Mutating a nanobody against a replication-relaxation family protein

The target was a replication-relaxation family protein from Gammaproteobacteria, possibly a single domain of it: MTLEQYNVSHAKRQARNAEKTRLTLRWLREELCSTAELVARRLGIAAVQPVYRFLDSLVAKGLLVRAKYPVDGRQVSVWGLTPHGVAFSLGSPQNSEKIVR

The starting nanobody, numbered sequentially along its chain, was: QVQLQESGGGLVQAGGSLRLSCAASGNTSGIYYMGWYRQAPGKEREFVAGINPFGITNYADSVKGRFTISRDNAKNTVYLQMNSLKPEDTAVYYCAVRSLGRPYSSGRVDYWGQGTQVTVSS

Computed backbone of the complex, before any changes:
Amino acid sequence: MTLEQYNVSHAKRQARNAEKTRLTLRWLREELCSTAELVARRLGIAAVQPVYRFLDSLVAKGLLVRAKYPVDGRQVSVWGLTPHGVAFSLGSPQNSEKIVR
Amino acid sequence: QVQLQESGGGLVQAGGSLRLSCAASGNTSGIYYMGWYRQAPGKEREFVAGINPFGITNYADSVKGRFTISRDNAKNTVYLQMNSLKPEDTAVYYCAVRSLGRPYSSGRVDYWGQGTQVTVSS
């Protein structure tokens, strides 16, 4: 892999991650919180484990928080938006508001 | 199974206030979302307010600034403080719950309360 091929590949991965983040935060704004299984379904991702890692990466960025709930003797994780995540999901505080829906 | 019991509805003059409560009982350990919907005669049930376990809330535009949702996780109870009530707020108000382990099929609510009537007179 050349440096140029690496740079293009990296940029494409970053764009896909940004779109996944945007969609996930938008959906969580509407749903307020979710499990990894439901996020995986919404994103069309068959395996849940990569979605766990993705959601936890958003926790590391301060956009989400995770809590565990006891359900029939098991611990099930739920992710929800932080106030920062809500603000981020609504986009920049730029002055292009009011005309947009 | 989760059972939901609403209370606090009634008749009130326009500009008045009411506070609704909804207590959850039964298998409550999986409840992760609580909220309120309402249905006026001849209309479809509509979202009013929701709250997640982290205290993040969302409101219908028609009630923002007038209604406040809050939650007591220890009591598995959700509250809706309704201020500056208008005749168009007249409806049956339903408590709504989402529980862990329920896949979405067509609806976003796993359990509904029986509803409490709110009537706002001019």
């Amino acid at each position: 892999m050349t440096l140029e091929q690496y740079n293009v590949s990296h940029a494409k991965r970053q764009a896909r991650n940004a779109e996944k983040t945007r969609l996930t935060l938008r959906w969580l704004r509407e749903e307020l919180c979710s499990t990894a299984e439901l996020v995986a379904r919404r994103l069309g991702i068959a395996a849940v484990q990569p979605v766990y890692r993705f959601l936890d990466s958003l926790v590391a960025k301060g956009l989400l928080v995770r809590a565990k709930y006891p359900v029939d003797g098991r611990q099930v994780s739920v992710w929800g938006l932080t106030p920062h995540g809500v603000a981020f999901s609504l986009g920049s505080p730029q002055n292009s508001e009011k005309i947009v829906r | 199974q989760v059972q939901l019991q609403e209370s606090g509805g009634g008749l009130v003059q326009a500009g008045g206030s009411l506070r609704l409560s909804c207590a959850a009982s039964g298998n409550t350990s999986g409840i992760y979302y609580m909220g309120w919907y309402r249905q006026a005669p001849g209309k479809e049930r509509e979202f009013v307010a929701g709250i997640n376990p982290f205290g993040i809330t969302n409101y219908a535009d028609s009630v923002k600034g007038r209604f406040t949702i809050s939650r007591d996780n220890a009591k598995n109870t959700v509250y809706l403080q309704m201020n500056s009530l208008k005749p168009e707020d007249t409806a049956v108000y339903y408590c709504a719950v989402r529980s862990l382990g329920r896949p979405y099929s067509s609806g976003r609510v796993d359990y509904w309360g029986q509803g409490t009537q709110v009537t706002v007179s001019s």

All structures and effects here were computed rather than measured, each effect coming from a comparison of predicted interfaces.

The first mutant had alanine in place of both Gly30 and Tyr104 of the nanobody. Gly30 had made no steady contact, while Tyr104 had rested against the target's Leu38. Predicted affinity turned out lower, and the starting design remained the running best. The mutant could not be placed reliably on the target. Losing the aromatic ring was the likelier cause, though the mutations were not separated.

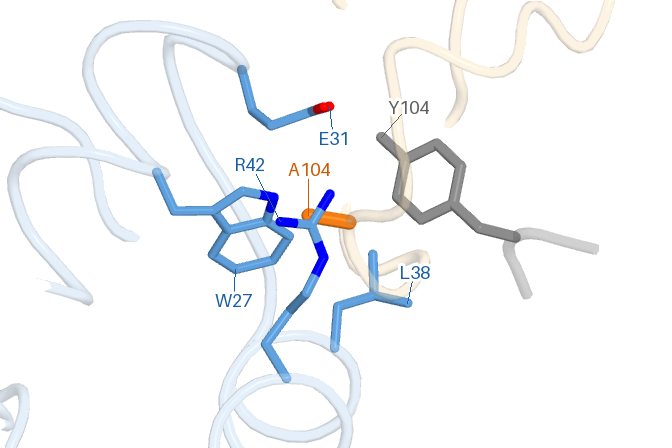
Alanine in place of Tyr104, laid onto the earlier pose near Glu31 and Leu38, with the old side chain gray, the new one orange and target residues blue. In every panel, a dashed line is a polar contact in that particular model; the discussion ignores those that don't recur across predictions.

Next came serine in place of Phe54, leucine in place of Ile56 and asparagine in place of Arg98. On the target, Phe54 had covered a strand surface including Val65, Ala67 and Trp79, Ile56 had touched Pro83, and Arg98 had formed a salt bridge with Glu31. The bottom line was much poorer predicted binding. No dependable pose emerged, plausibly because a hydrophobic anchor and a charge pair went together.

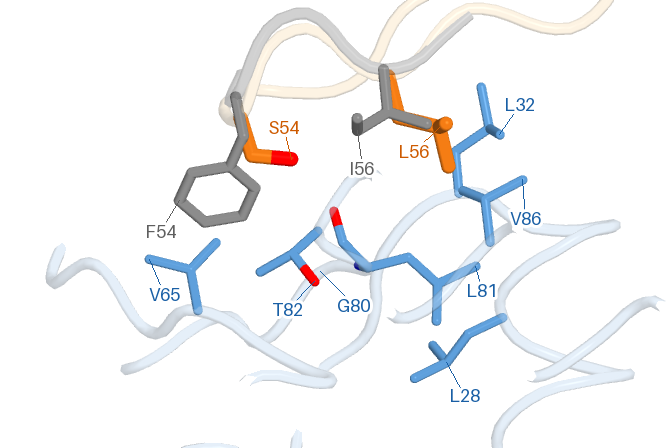
Serine in place of Phe54 and leucine in place of Ile56, laid onto the earlier pose near the target's Leu32, Val65 and Gly80.

Asparagine in place of Arg98 was then paired with phenylalanine in place of Ile56, altering the same contacts with the target's Glu31 and Pro83. Against the running best, this lowered predicted affinity sharply. The pose was again uncertain, even with Phe54 intact. That cast suspicion on the shared loss of Arg98, although position 56 had changed both times too.

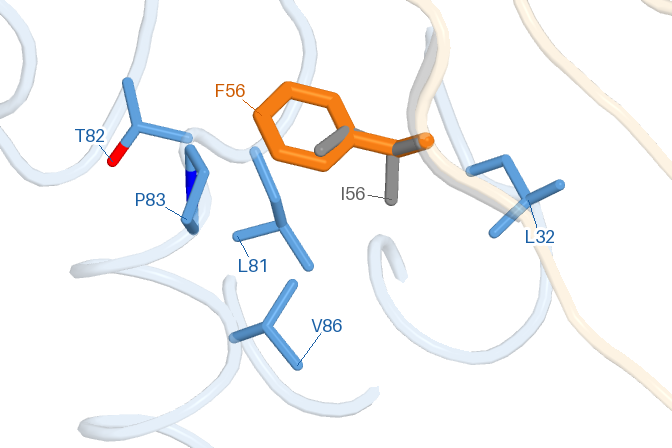
Phenylalanine in place of Ile56, laid onto the earlier pose near the target's Leu32, Leu81 and Pro83.

Another mutant put isoleucine in place of Gly50, which had grazed the target's Leu32, and tryptophan in place of Leu100, which had nestled among the target's Tyr69, Val71, Val76 and Val78. Its modelled grip loosened greatly. There was no trustworthy pose to inspect, but either larger side chain may have crowded the interface.

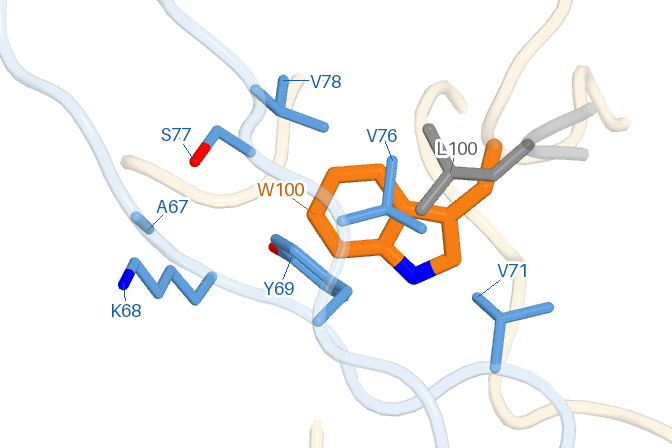
Tryptophan in place of Leu100, laid onto the earlier pose among the target's Tyr69, Val71, Val76 and Val78.

Leucine in place of Phe54, asparagine in place of Leu100 and aspartate in place of Tyr104 changed the residues lying on the target's strands and its Leu38. Predicted affinity came out far lower. The model found no convincing arrangement, perhaps because a smaller side chain and two polar ones covered these nonpolar surfaces poorly.

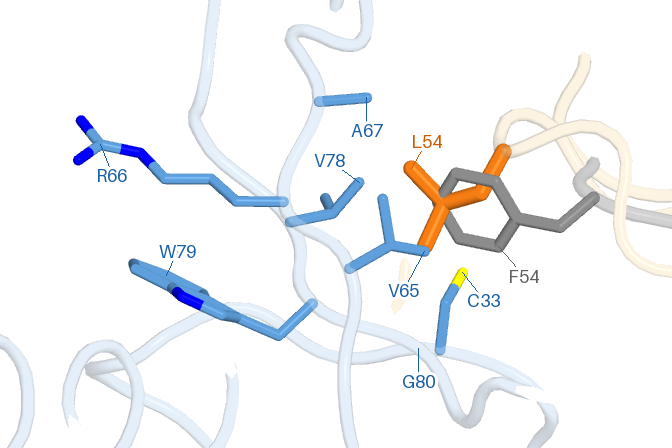
Leucine in place of Phe54, beside the target's Val65, Ala67 and Trp79.

The next mutant carried arginine in place of Tyr33 and serine in place of Ile56, which had touched the target's Leu32 and Pro83 respectively. The net result was improved predicted binding, and it became the running best. Arg33 hydrogen-bonded to the backbone of the target's Glu30 and Glu31, while Ser56 only brushed Leu32 and Leu81. The nanobody's Asn58 and Tyr104 gained hydrogen bonds to the target's Glu30 backbone and Glu37, though Arg98 lost its bond to the Glu31 backbone. Arginine plausibly suited this acidic helix end, but the serine may have contributed.

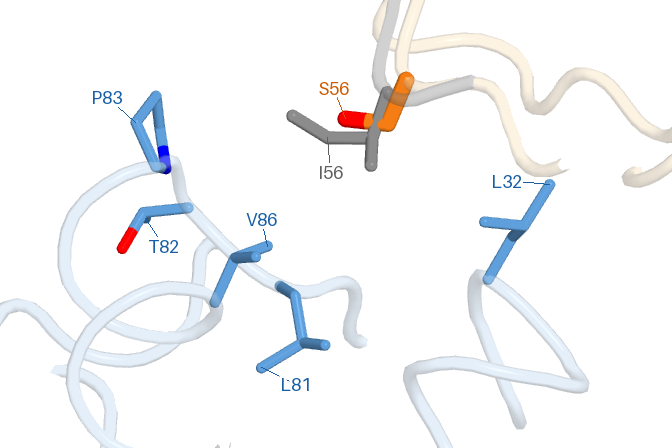
Serine in place of Ile56, near the target's Leu32, Leu81 and Pro83.

On that background came aspartate in place of Arg102, leucine in place of Tyr104 and proline in place of Arg108. The arginines had formed salt bridges with the target's Asp72 and Glu31 respectively, and the tyrosine had bonded to Glu37. Relative to the running best, computed affinity fell. Asp102 and Leu104 found no steady partners, and Pro108 lay against the target's Leu38. Removing positive charge opposite acidic residues probably hurt.

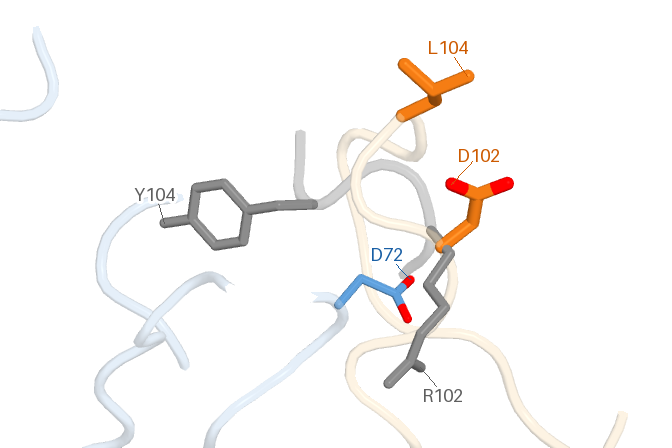
Leucine in place of Tyr104 and aspartate in place of Arg102, with the old binder laid onto the new pose near the target's Asp72.

Serine was then tried in place of both Gly30, still without a steady partner, and Asn52, which had bonded to the backbone of the target's Leu32 and touched Cys33. The predicted grip tightened, and both serines were carried forward. Ser30 hydrogen-bonded to the backbone of the target's Pro70, Ser52 lay against Cys33, and Phe54 gained contact with the target's Arg66 and Trp79. The new bond may have helped, or the smaller residue at 52 may have let Phe54 settle.

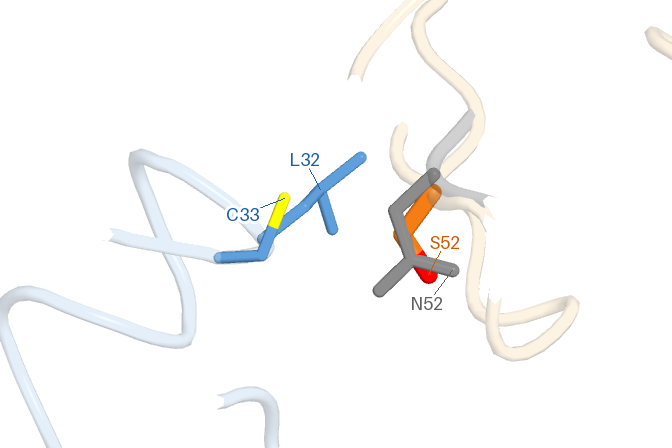
Serine in place of Asn52, beside the target's Leu32 and Cys33.

The following mutant had isoleucine in place of Pro53, lysine in place of Ser99 and tyrosine in place of Pro103. Pro53 had touched the target's Tyr69, Ser99 had no steady contact, and Pro103 had skimmed Asp72. Predicted affinity turned out higher, making this the running best. Ile53 stayed on the target's Tyr69, Tyr103 lay against its Arg74, and Lys99 had no steady partner. Phe54 reached the target's Cys33 and Val78, and Arg102 bonded to its Asp72 backbone, while Arg108 lost its salt bridge. Replacing the prolines may have let both loops fit better, though no single mutation could be credited.

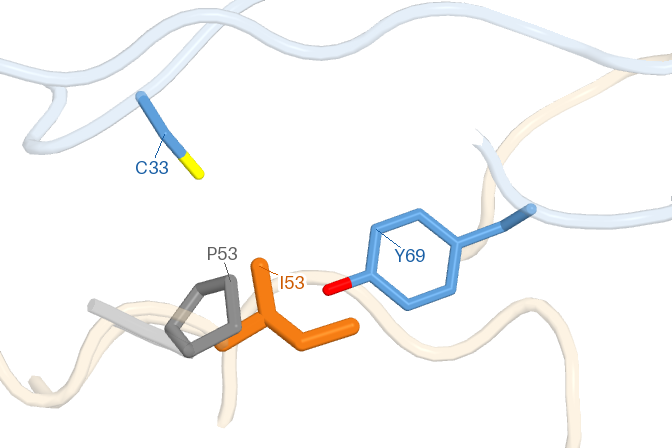
Isoleucine in place of Pro53, near the target's Cys33 and Tyr69.

Next were aspartate in place of Asn58, glycine in place of Leu100 and threonine in place of Ser105. Asn58 had bonded to the target's Glu30 backbone, Leu100 had filled the patch around Val71, and the Ser105 backbone had bonded to the target's Glu37 and Arg41. The upshot was much poorer predicted binding, with no reliable pose. Glycine presumably left the patch bare, and aspartate would have brought negative charge toward the glutamates.

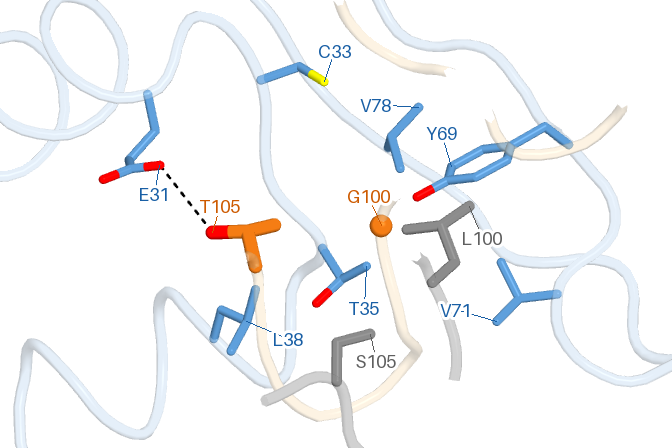
Glycine in place of Leu100 and threonine in place of Ser105, near the target's Leu38, Tyr69, Val71 and Val78.

Aspartate in place of Ser30 came with glutamine in place of Arg102. Ser30 by then rested on the target's Val71, and Arg102 had held Asp72 and Arg74 through packing and hydrogen bonds. With the running best as baseline, predicted affinity dropped steeply. Both new residues made only glancing contact, and the nanobody's Tyr103 and Tyr104 lost the target's Arg74 and Arg41. Both mutations made the charge less favorable near the target's Asp72, a possible explanation.

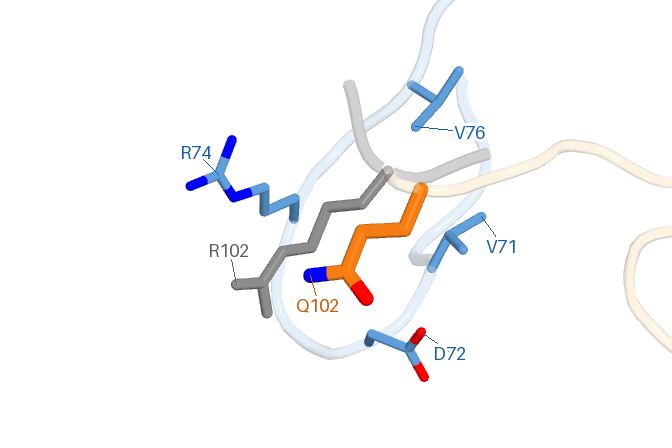
Glutamine in place of Arg102, near the target's Val71, Asp72 and Arg74.

One mutant restored starting residues, with tyrosine in place of Arg33, asparagine in place of Ser52 and proline in place of Ile53. The outgoing residues had touched the target's Glu31 backbone, Leu32 and Cys33, and Tyr69 respectively. The modelled grip loosened markedly. The restored residues contacted the target's Leu32 and Tyr69, but the pose shifted, Phe54 left the target's Trp79, and Asn58 lost its hold. At least one of the earlier mutations apparently helped seat the nanobody.

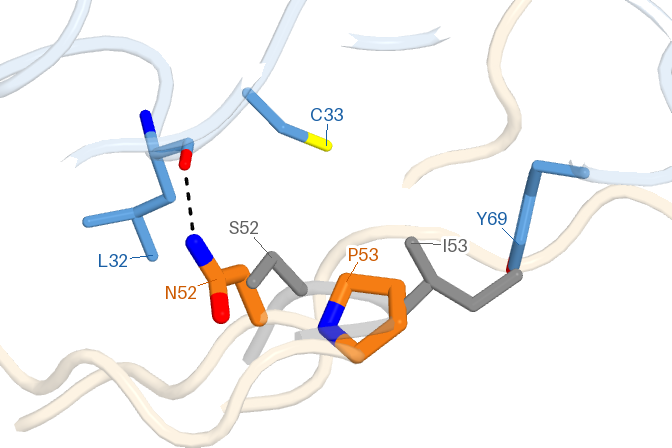
Asparagine in place of Ser52 and proline in place of Ile53, near the target's Leu32, Cys33 and Tyr69.

Then came aspartate in place of Gly50, leucine in place of Arg98 and serine in place of Tyr104. Gly50 had grazed the target's Leu32, Arg98 had paired with Glu31, and Tyr104 had packed against and bonded to Arg41. Predicted affinity was far lower. Leu98 had no steady partner, and Asp50 and Ser104 made only slight contact. The pose moved, and new hydrogen bonds from the nanobody's Ser30 seemingly could not make up for the lost salt bridge and ring.

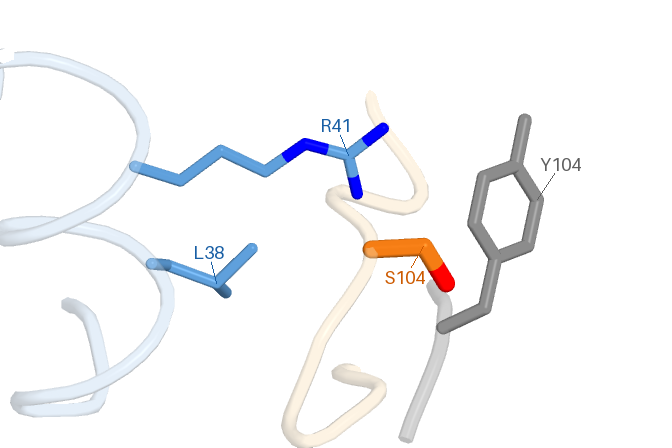
Serine in place of Tyr104, with the old binder laid onto the new pose near the target's Leu38 and Arg41.

The next mutant combined proline in place of Ile53, tyrosine in place of Phe54 and threonine in place of Ser105. These positions had met the target's Tyr69, the surface around Trp79, and the helix bearing Glu37 and Arg41. The bottom line was much weaker predicted binding. Pro53 and Thr105 stayed near their partners, but Tyr54 kept only the target's Val65, and Leu100 lost its Tyr69 and Val78. The added hydroxyl at 54 may have fitted poorly on this largely nonpolar surface.

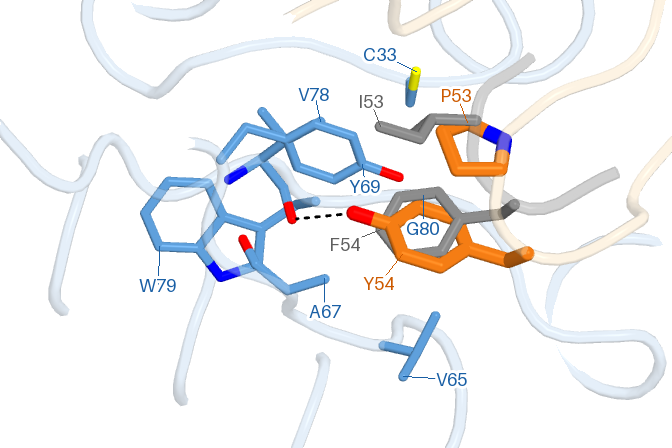
Tyrosine in place of Phe54 and proline in place of Ile53, near the target's Val65, Tyr69 and Trp79.

Threonine in place of Ser52, leucine in place of Ile53 and glycine in place of Asn58 followed. Ser52 and Asn58 had flanked the target's Leu32, with Asn58 also bonding to the Glu30 backbone, and Ile53 had touched Tyr69. Against the running best, this cut computed affinity heavily. No pose was secure enough to explain why, though glycine could not have kept the side-chain hydrogen bond.

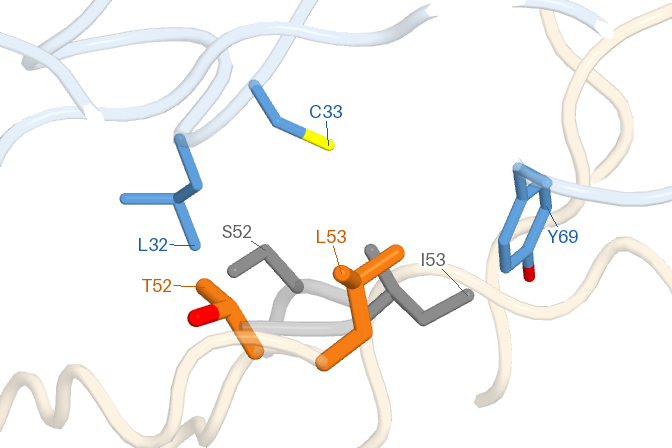
Leucine in place of Ile53 and threonine in place of Ser52, near the target's Leu32, Cys33 and Tyr69.

Another mutant placed glutamate in place of Ser105, whose backbone had bonded to the target's Glu37 and Arg41, and aspartate in place of Ser106, which had skimmed Leu38 and Arg41. Its predicted grip slackened greatly. Glu105 kept only the bond to Glu37, Asp106 had no steady contact, and Arg102 and Tyr104 lost hydrogen bonds. Repulsion from the target's Glu37 may have outweighed any attraction to its Arg41.

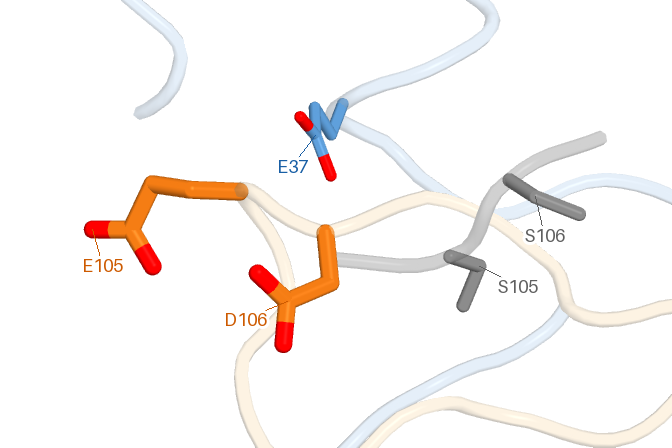
Glutamate in place of Ser105 and aspartate in place of Ser106, with the old binder laid onto the new pose near the target's Glu37.

Leucine in place of Ser30 was paired with valine in place of Leu100. Both old residues had touched the target's Val71, and Leu100 also its Tyr69, Val76 and Val78. Predicted affinity turned out lower. Leu30 added contact with Tyr69, but Val100 no longer reached Val71 or Val78, and the nanobody's Ser105 lost its backbone bonds. Valine was probably too short to span the patch.

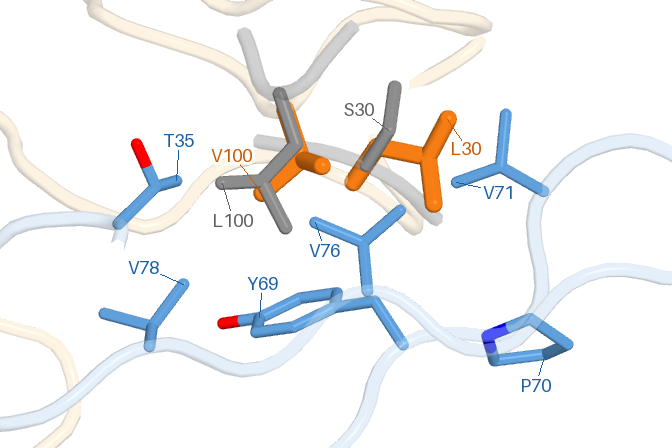
Valine in place of Leu100 and leucine in place of Ser30, near the target's Tyr69, Val71, Val76 and Val78.

Alanine in place of Gly50 and threonine in place of Ser52, both beside the target's Leu32, came with serine in place of Tyr104, the partner of its Arg41. The net effect was much poorer predicted binding. Ala50 and Thr52 kept the old contacts, but Ser104 merely brushed the target's Glu37 and Arg74, and Asn58 and Arg102 lost hydrogen bonds. The missing ring was again a likely contributor.

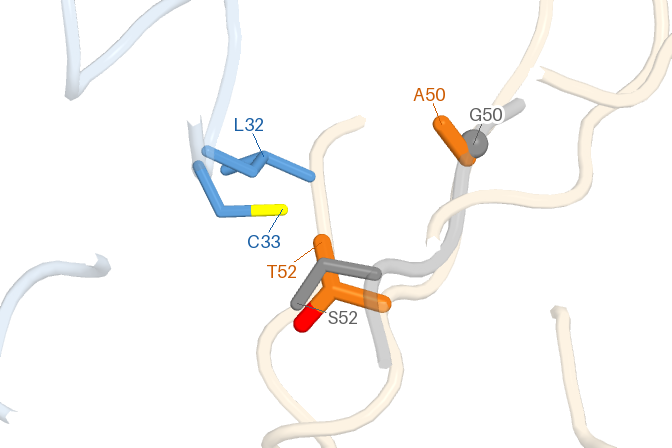
Threonine in place of Ser52 and alanine in place of Gly50, beside the target's Leu32 and Cys33.

A further mutant had phenylalanine in place of Tyr32, which had rested on the target's Cys33, and tyrosine in place of Ser56, which had grazed Leu32. Relative to the running best, predicted affinity fell sharply. Phe32 added the target's Tyr69 and Tyr56 reached its Leu81, yet Arg102 lost its hold on Asp72 and its backbone bond to Arg74. The local contacts did not explain that distant loss.

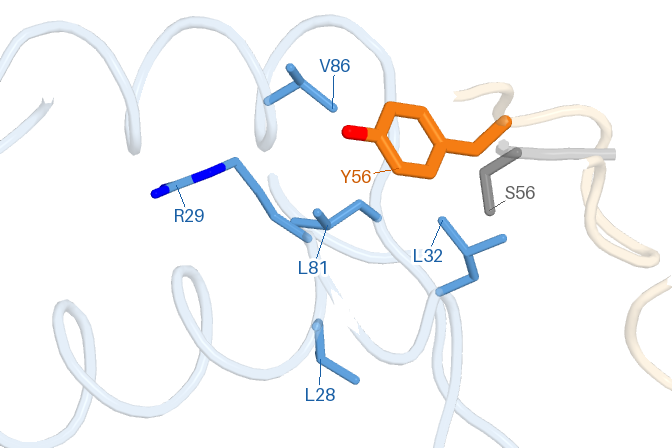
Tyrosine in place of Ser56, near the target's Leu32, Leu81 and Val86.

The best design overall came from the ninth mutant and carried Ser30, Arg33, Ser52, Ile53, Ser56, Lys99 and Tyr103. Its interface was modelled with confidence, and it was predicted to bind far better than the start: QVQLQESGGGLVQAGGSLRLSCAASGNTSSIYRMGWYRQAPGKEREFVAGISIFGSTNYADSVKGRFTISRDNAKNTVYLQMNSLKPEDTAVYYCAVRKLGRYYSSGRVDYWGQGTQVTVSS

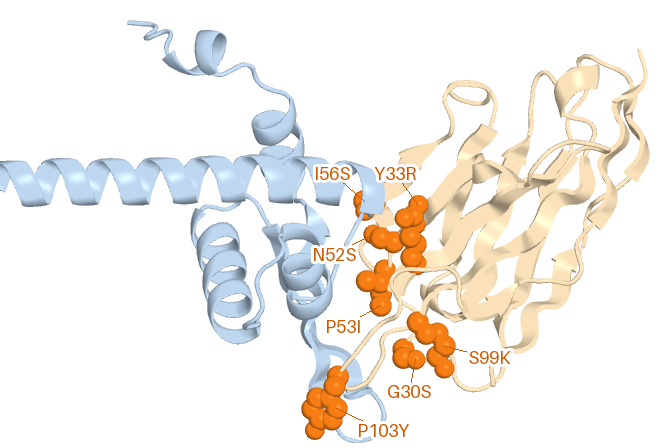
The whole final complex, with the target pale blue, the nanobody pale orange and the side chains that differ from the start as orange spheres.

Although mutations always came in groups, the predictions favored a consistent arrangement. The target's strands wanted well-fitted hydrophobic side chains from the nanobody, with phenylalanine at 54, leucine at 100 and isoleucine at 53. Its acidic stretch at Glu30 and Glu31 suited arginines at 33 and 98 and asparagine at 58. Its Asp72 and Arg74 suited arginine at 102 and tyrosine at 103, while its helix bearing Glu37 and Arg41 suited tyrosine at 104 and serine at 105. Small residues at nanobody positions 30, 50, 52 and 56 completed the fit. The predictions argued against adding acidic side chains to these loops, resizing the anchors at 54 and 100, or giving up Arg98, Arg102 or Tyr104.